Reading a nanobody's contacts with a DUF6036 domain-containing protein

An aspartate sitting close to greasy and aromatic side chains is the most distinctive feature of this site. The target is a DUF6036 domain-containing protein from Actinomycetes, and the binder is a nanobody. Structures and binding effects alike are computed with a model, not measured.

Target sequence: MRRSELEHAIRAATEIIRQDAVFIIGSQAILGSFTEDELPAEATRSEEVDIAPMQDDDAQSLATQLDAAIGEMSHFHETHGFYVQGVDLDQAVLPAGWEHRLVKVNNANTLGRTGLCLEPHDLCVAKLIACRAKDHLFVGALLEHGLVNREILAERLLTVSNDDVRRDRALSLVRSASQI
Starting binder sequence: QVQLQESGGGLVQAGGSLTLSCAVSGLILIVYTMGWFRQAPGKEREFVAAISWDGRSTYYTDSVKGRFTISRDNAKNTVFLQMNSLKPEDTAVYYCAAVLRSSVKEMQNPNVPNYWGQGTQVTVSS

A model of the two together, with the target as the first chain:
């Protein structure tokens, strides 16, 4: 995925749910901080943009509207080669202070609407907790290319309080001398 | 560092009006539900009003409905409370508060706010 496709996803999602801002989580949140030219292929391979509505009473309904209009197998997906998945941000396990580190994407290409992207280390913490094979490849590629810092990942993992088992496993992986 | 700075308090006669402002720094304001609380001498802090991140949803305590209006200007990082038809019972210190990603109704719980302002005194004389 390219930065311009992230900007398109922000524009489309905000239009569909009639809100001026959305959260961007998942692998393509990385395009808030880096362009595709700065990223390894493992970081931009996904066609999916995970978008969470702002916290409202209607968040689940809004996420469903995104899936229906611009989700996987939609006409939008067939036309543009990427798609949006509506997600619930409350299900993500994030380090303390993540809300202060969000990276804003707001420009002429987003029509003045805002995407709030997870900061790269907070994104990697969420992926290390999820602990899927693709998540390890993503985090490992960013570490190998010097785009995230191993010590910062460890410090942020220490602030995770709701999942001690997966946090401690992620900490052990980050603190080892070998690559992830 | 987070700072919520209230202003616009003062002395006013019953039936008068005041506008309170809350200048916010150190936050990405649009991720917060914003509200106002008040505390009269010898009483517990009580909820007054809340406004959603985009300004489209509001919620008021019953005693201020129709008299007070909460608003926000996200571009200026500012929250407002327009207080009309003021009564002596409205005399209190007024506090701005921020709650991360909460509904306007959940703001009623004084234990929910992540951040508080320093307060501004409103005194309504009879």
């Amino acid at each position: 995925m390219r930065r311009s496709e992230l900007e398109h996803a922000i524009r489309a999602a905000t239009e569909i749910i009639r809100q001026d801002a959305v959260f961007i989580i998942g692998s393509q949140a990385i395009l808030g901080s880096f362009t595709e030219d700065e990223l390894p292929a493992e970081a931009t391979r996904s066609e999916e943009v995970d978008i969470a509505p702002m916290q409202d009473d209607d968040a689940q309904s809004l996420a469903t509207q995104l899936d229906a209009a611009i989700g996987e197998m939609s006409h939008f997906h067939e036309t543009h080669g990427f798609y949006v998945q509506g997600v619930d941000l409350d299900q993500a396990v994030l380090p303390a202070g993540w809300e202060h580190r969000l990276v804003k994407v707001n420009n002429a290409n987003t029509l003045g609407r805002t995407g709030l992207c997870l900061e790269p280390h907070d994104l990697c913490v969420a992926k290390l907790i999820a602990c899927r094979a693709k998540d390890h490849l993503f985090v490992g590629a960013l570490l190998e290319h010097g785009l995230v810092n191993r010590e910062i990942l460890a410090e942020r993992l220490l602030t995770v309080s709701n999942d001690d088992v997966r946090r401690d496993r992620a900490l052990s992986l980050v603190r080892s001398a070998s690559q992830i | 560092q987070v700072q919520l700075q209230e202003s616009g308090g003062g002395l006013v006669q019953a039936g008068g009006s005041l506008t309170l402002s809350c200048a916010v720094s150190g936050l990405i304001l649009i991720v917060y539900t914003m509200g106002w609380f008040r505390q009269a001498p010898g009483k517990e802090r009580e909820f007054v009003a809340a406004i959603s991140w985009d300004g489209r949803s509001t919620y008021y305590t019953d005693s201020v409905k129709g008299r007070f209006t909460i608003s926000r200007d996200n571009a200026k990082n500012t929250v407002f409370l327009q207080m009309n038809s003021l009564k002596p019972e409205d005399t209190a210190v007024y506090y701005c508060a921020a709650v991360l990603r909460s509904s306007v109704k959940e703001m009623q719980n004084p234990n929910v706010p992540n951040y508080w302002g320093q307060g501004t005194q409103v005194t309504v004389s009879s």

Numbers run sequentially along each chain. The aspartate is target D90. In the starting model, binder R101, in CDR3, forms a salt bridge with it and packs on target F23, Q55, L89 and W98. Binder W53, in CDR2, covers target Q19, A21 and M54, while binder I28, I30 and V31, in CDR1, meet target L102, M54, L116 and F23. Each trial alters the incumbent, and its changes are kept only if the score improves.

What do S102→L + P113→I, both in the binder's CDR3, do to the starting design? The pair is expected to be a stronger binder, and becomes the incumbent. Yet position 102 only grazes target Q55 before and after, and position 113 has no steady contact either way. The contacts don't explain the gain, and the two changes can't be separated.

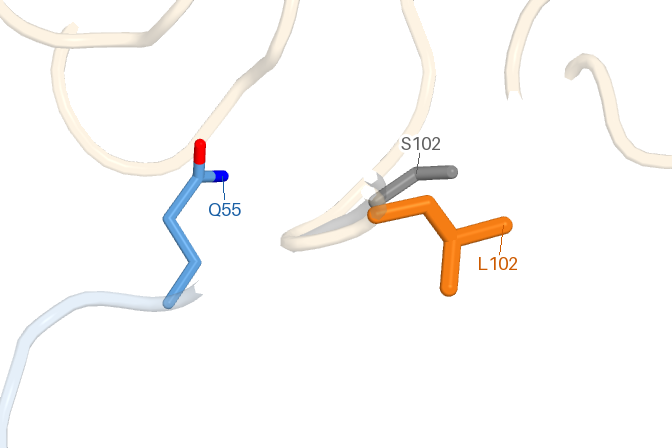
Close-up of S102→L near target Q55, with the old side chain gray, the new one orange and the target's residues blue. Only one of the repeated predictions is pictured each time, with dashes for its possible hydrogen bonds; the description keeps to bonds found in a majority of the models.

Next, R101→L in CDR3: can a greasy side chain stand in for the arginine? By the score the variant is far inferior, so the incumbent stays. L101 still packs on target F23, Q55 and W98, but the salt bridge with target D90 and the hydrogen bond to the backbone of target M54 are gone. The likely reason is that leucine has no charge to offer the aspartate.

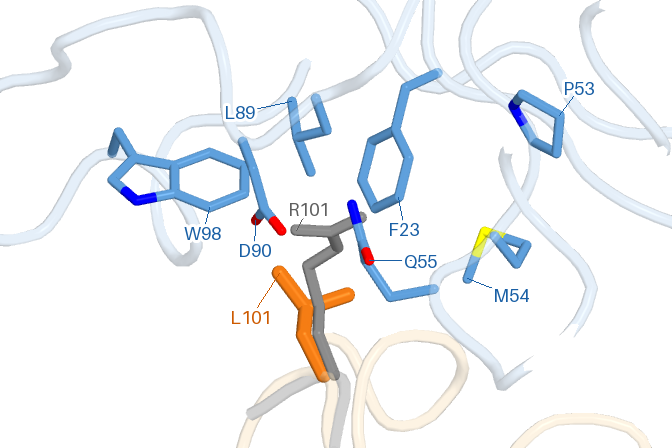
Close-up of R101→L with target F23, P53, M54, Q55, L89, D90 and W98.

How much does one hydroxyl matter in Y32→F, in CDR1? A great deal, it seems: the change is expected to make a much weaker binder and is dropped. Y32 lightly touches target Q55, E99 and H100, whereas F32 packs on E99 alone. Phenylalanine can't offer a polar group to these polar neighbors, which may be part of the cost, though such light contacts hardly account for its size.

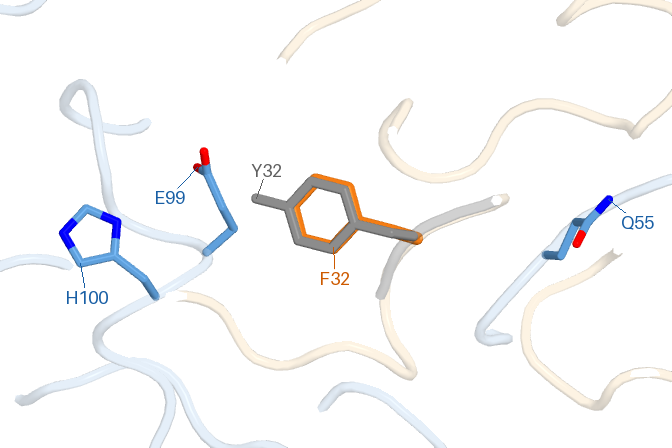
Close-up of Y32→F with target Q55, E99 and H100.

Can tyrosines serve in both CDR1 and CDR2, through I28→Y + W53→Y? The double variant is much inferior by the score, and the incumbent stands. W53 packs on target Q19, A21, M54 and Q55, but Y53 keeps only M54. Y28 merely grazes target L102, on which I28 packed, and the hydrogen bond from binder Y115 to target H100 disappears. Tyrosine's smaller ring may cover less surface at 53, but the pair shares the blame.

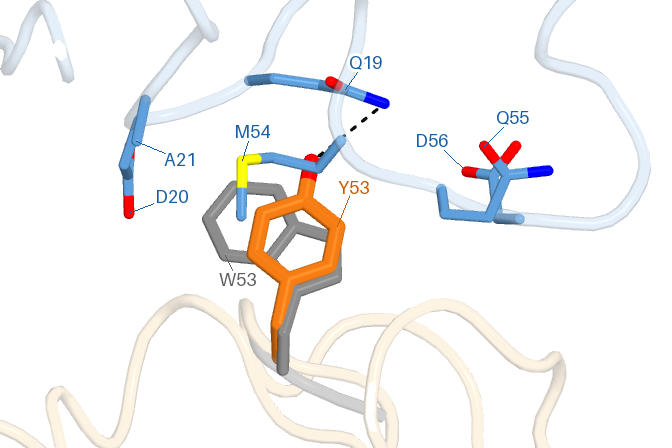
Close-up of W53→Y with target Q19, D20, A21, M54, Q55 and D56.

What about aromatic rings side by side in CDR3, with R101→Y + L102→F? This too is expected to bind far more weakly, and it isn't kept. The model gives no reliable placement, so there are no new contacts to read. One thing is certain: tyrosine lacks the positive charge that R101 holds against target D90, a plausible part of the loss.

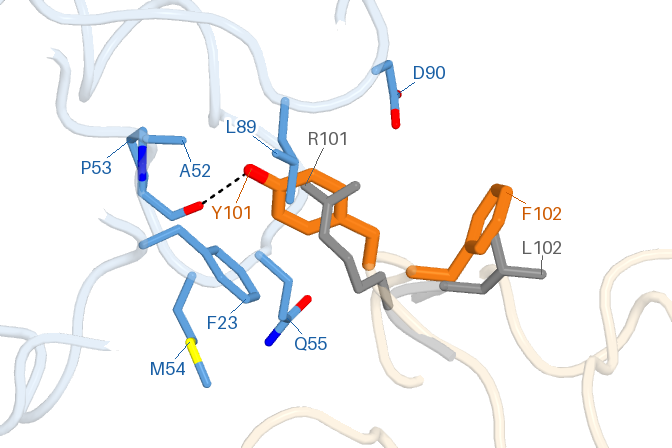
Close-up of R101→Y and L102→F with target F23, A52, P53, M54, Q55, L89 and D90.

G26→T + I28→F in CDR1 join S103→D + Y115→G in CDR3: how does the set fare? It is far inferior by the score, leaving the incumbent in place. In the incumbent, G26's backbone and Y115 both hydrogen-bond to target H100, I28 packs on target L102, and S103 lies near target D57. No trustworthy pose emerges for the variant. An acid at 103 would probably be repelled by D57, but four changes came together.

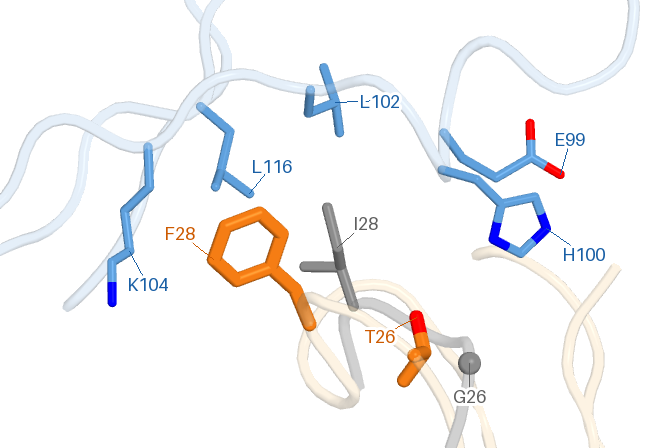
Close-up of G26→T and I28→F with target E99, H100, L102, K104 and L116.

Does the site accept T33→F in CDR1, S52→D + R56→N in CDR2 and R101→H in CDR3? The combination is predicted to be a much weaker binder, and the incumbent holds. Before the changes, T33 hydrogen-bonds to target Q55, R56 to the backbone of target R18, and R101 pairs with target D90. The variant's arrangement can't be modelled with confidence. Losing two arginines from a site with several acids may hurt, though no single change can be blamed.

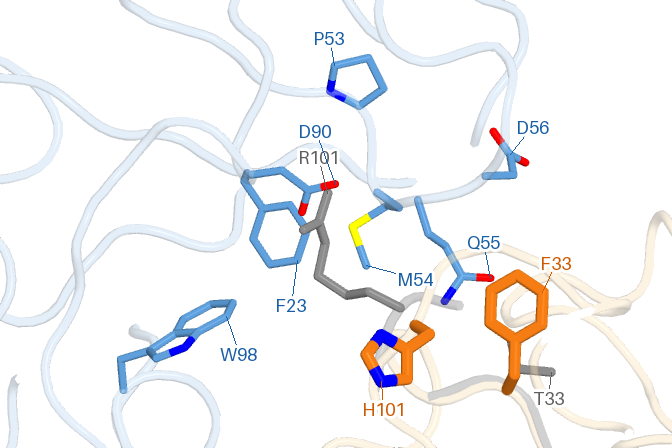
Close-up of T33→F and R101→H, laid onto the earlier design's pose, with target F23, P53, M54, Q55, D56, D90 and W98.

If target E99 is acidic, does L100→R in CDR3 help by pairing with it? No: the variant is far inferior by the score and is set aside. The salt bridge with E99 does form, but R100 loses L100's packing on target W98, and neighboring R101 loses its own packing there. Gaining a charge pair apparently doesn't repay the lost contact with that aromatic residue.

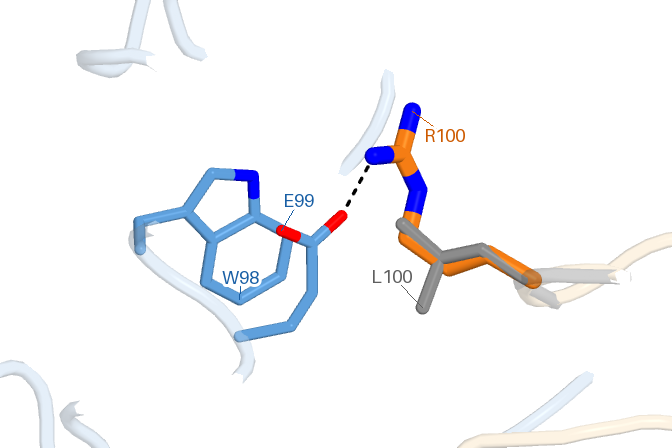
Close-up of L100→R with target W98 and E99.

What follows from V99→G, a loss of side chain in CDR3? The result is expected to be a stronger binder, and G99 joins the incumbent. Neither residue has a steady contact with the target, so the interface offers no explanation. Glycine does give a loop more freedom, which might let its neighbors settle better.

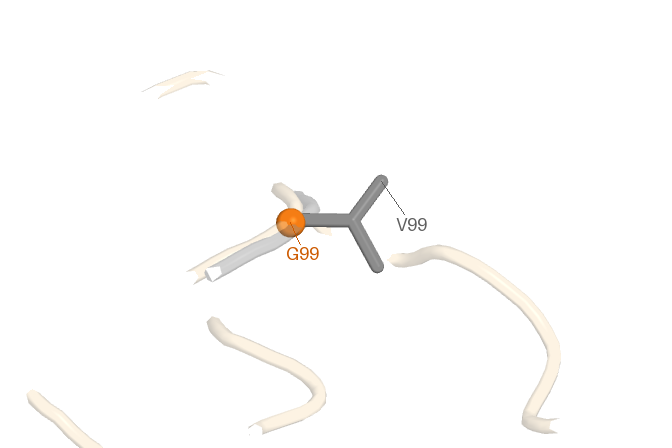
Close-up of V99→G, with no target residue close enough to be drawn.

V31→I in CDR1 adds one carbon, while V104→P stiffens CDR3: what does the pair do? It is inferior by the score, plainly but less drastically than many others, and is not retained. I31 reaches more of the target, packing on M54, E99 and L102 as well as F23. Meanwhile binder I30 loses target M54 and binder R101 loses target W98. The extra bulk may crowd these neighbors, but the two changes aren't separated.

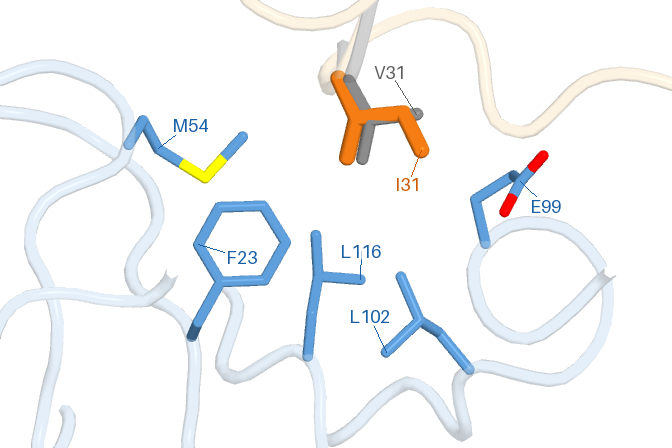
Close-up of V31→I with target F23, M54, E99, L102 and L116.

How do G26→E + I30→L + T33→I in CDR1 combine with W53→Y in CDR2? Much weaker binding is expected, so none is carried forward. I30 packs on target M54 and L116, whereas L30 meets only T114. Y53 keeps M54 and Q55 but gives up Q19 and A21. The smaller ring and the shifted leucine may both leave surface uncovered, and the set can't say which matters more.

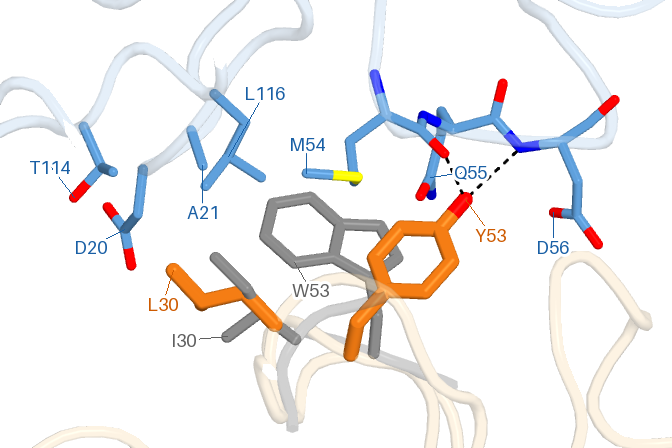
Close-up of I30→L and W53→Y with target D20, A21, M54, Q55, D56, T114 and L116.

Now T33→A in CDR1 comes with V104→P + E106→K + V112→L in CDR3: what is their joint effect? Together they are superior by the score, and all four enter the incumbent. E106 had no steady contact, while K106 forms salt bridges with target D56 and D57. Binder R56 also gains a salt bridge with target D20, and R101 gains hydrogen bonds to the backbones of target P53 and D56. Replacing an acid with a base opposite two aspartates is a sensible reason, though the group shares the credit.

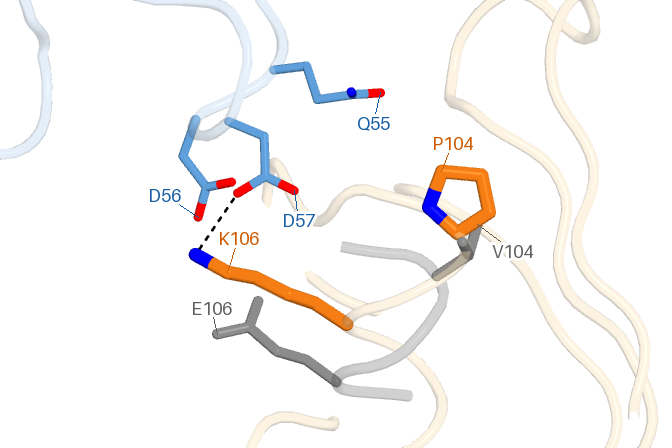
Close-up of V104→P and E106→K with target Q55, D56 and D57.

Does the shape of the greasy side chain matter in L100→I, in CDR3? Hardly: the score is about the same, and the incumbent is unchanged. Both residues pack on target E99, although binder V31 loses its packing on target M54. Leucine and isoleucine are alike in size and greasiness, which fits the level result.

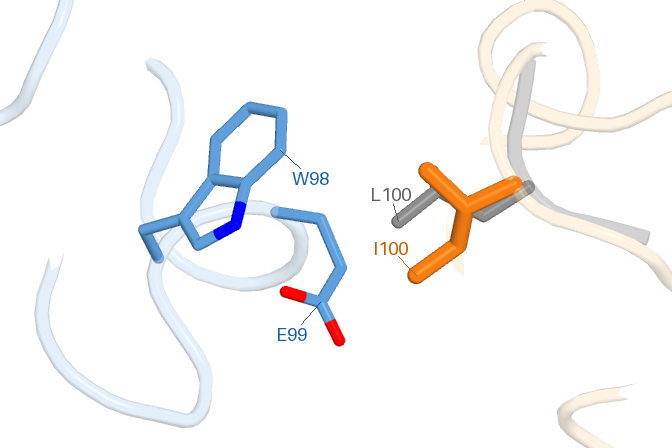
Close-up of L100→I with target W98 and E99.

What becomes of the interface under W53→Q in CDR2 and L102→F + S103→L + Y115→G in CDR3? A far weaker binder is expected, and the set is discarded. Q53 gains a hydrogen bond to target Q55 but loses packing on Q19 and A21. L103 still packs on target Q55 and D57 without S103's hydrogen bond to D57, and G115 loses touch with target H100. The lost aromatic cover and polar contacts may each contribute.

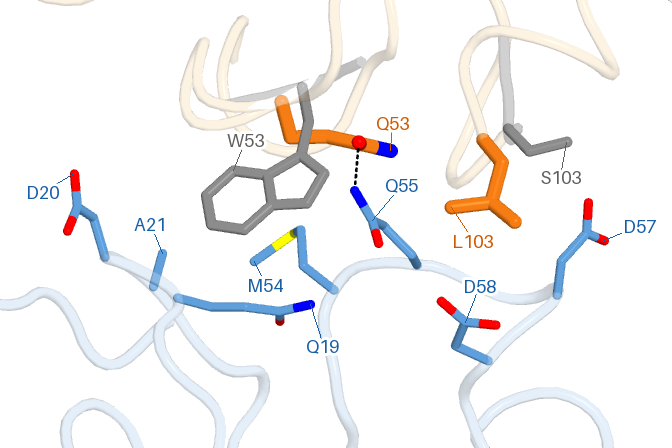
Close-up of W53→Q and S103→L with target Q19, D20, A21, M54, Q55, D57 and D58.

Is the tyrosine's bond to target H100 essential, or can Y115→L in CDR3 replace it? By the score there is no clear difference, so the incumbent stays. L115 has no steady contact, and the hydrogen bond is lost. However, binder Y32 now packs on H100 and binder I28 on target K104, which may offset the loss.

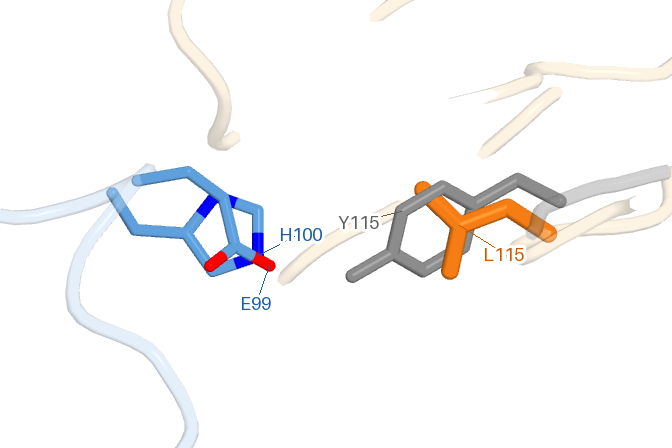
Close-up of Y115→L with target E99 and H100.

Y32→H in CDR1 meets L100→R + R101→F + S103→V in CDR3: does this mixture hold? It is much inferior by the score and goes no further. R101 has been pairing with target D90 and bonding to the backbones of P53, M54 and D56, and S103 to D57. No dependable pose replaces that network. Phenylalanine can't supply the arginine's charge, a likely contributor among four changes.

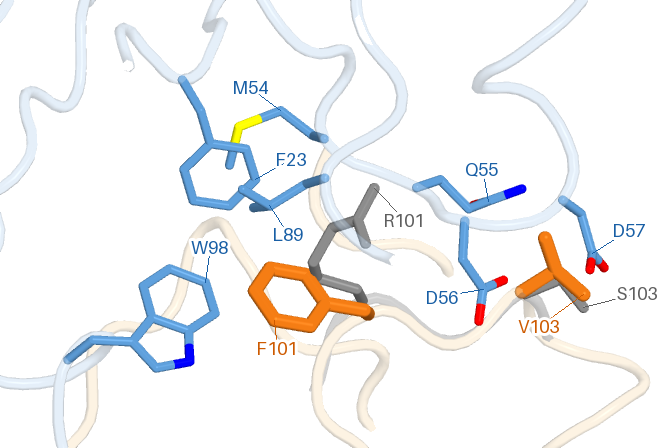
Close-up of R101→F and S103→V, laid onto the earlier design's pose, with target F23, M54, Q55, D56, D57, L89 and W98.

Finally, what if Y32→G removes the CDR1 side chain altogether? The variant is expected to be a far weaker binder, and the incumbent remains. Y32 only brushes target E99 and H100, and the model finds no settled pose without it. Losing the whole ring probably matters, but those slight contacts don't explain so large a drop.

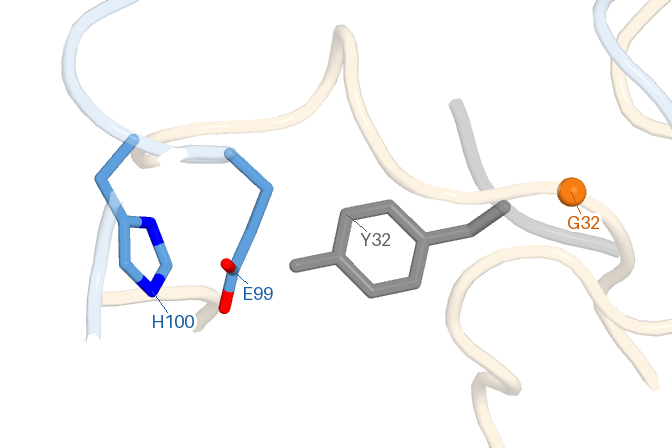
Close-up of Y32→G, laid onto the earlier design's pose, with target E99 and H100.

The best design therefore carries S102→L, P113→I, V99→G, T33→A, V104→P, E106→K and V112→L, and is predicted to bind far more strongly than the start.

Final binder sequence: QVQLQESGGGLVQAGGSLTLSCAVSGLILIVYAMGWFRQAPGKEREFVAAISWDGRSTYYTDSVKGRFTISRDNAKNTVFLQMNSLKPEDTAVYYCAAGLRLSPKKMQNPNLINYWGQGTQVTVSS

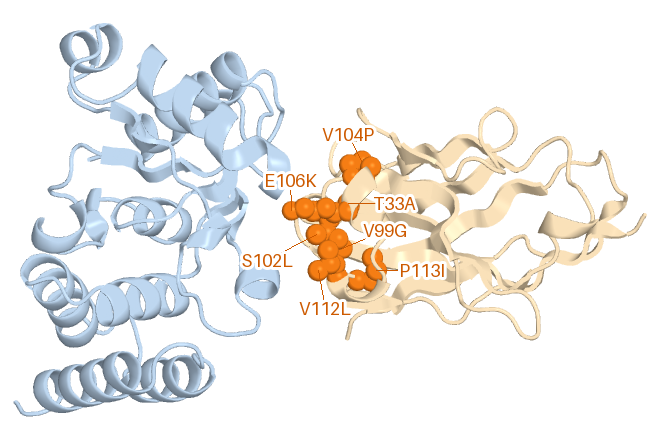
The whole final complex, target pale blue and binder pale orange, with the side chains that differ from the start as orange spheres.

What does this target want from a binder? The predictions favor, above all, arginine at 101, where its charge meets target D90 and its length packs against F23 and L89. Leucine alone fails badly there, and tyrosine, histidine and phenylalanine fail in company. Tyrosine is also favored at 32, since phenylalanine and glycine each fail alone, for reasons the contacts only partly show.

At 100, a greasy side chain suits: leucine and isoleucine score alike, while arginine loses despite its salt bridge. Positive charge helps only where it fits. Lysine at 106, facing target D56 and D57, looks well placed, as does arginine at 56, near D20, but neither has been tested alone.

Tryptophan at 53 appears valuable for covering target Q19, A21 and M54, though tyrosine and glutamine were tried only in groups. Valine at 31 and serine at 103 also look safer than their replacements, with the same doubt. Position 115 is more forgiving, since leucine matches tyrosine. Glycine at 99 is favored on its own evidence, without a contact to explain it.

The predictions advise against giving up the charge at 101, stripping the ring from 32, or judging a change by its new contacts alone.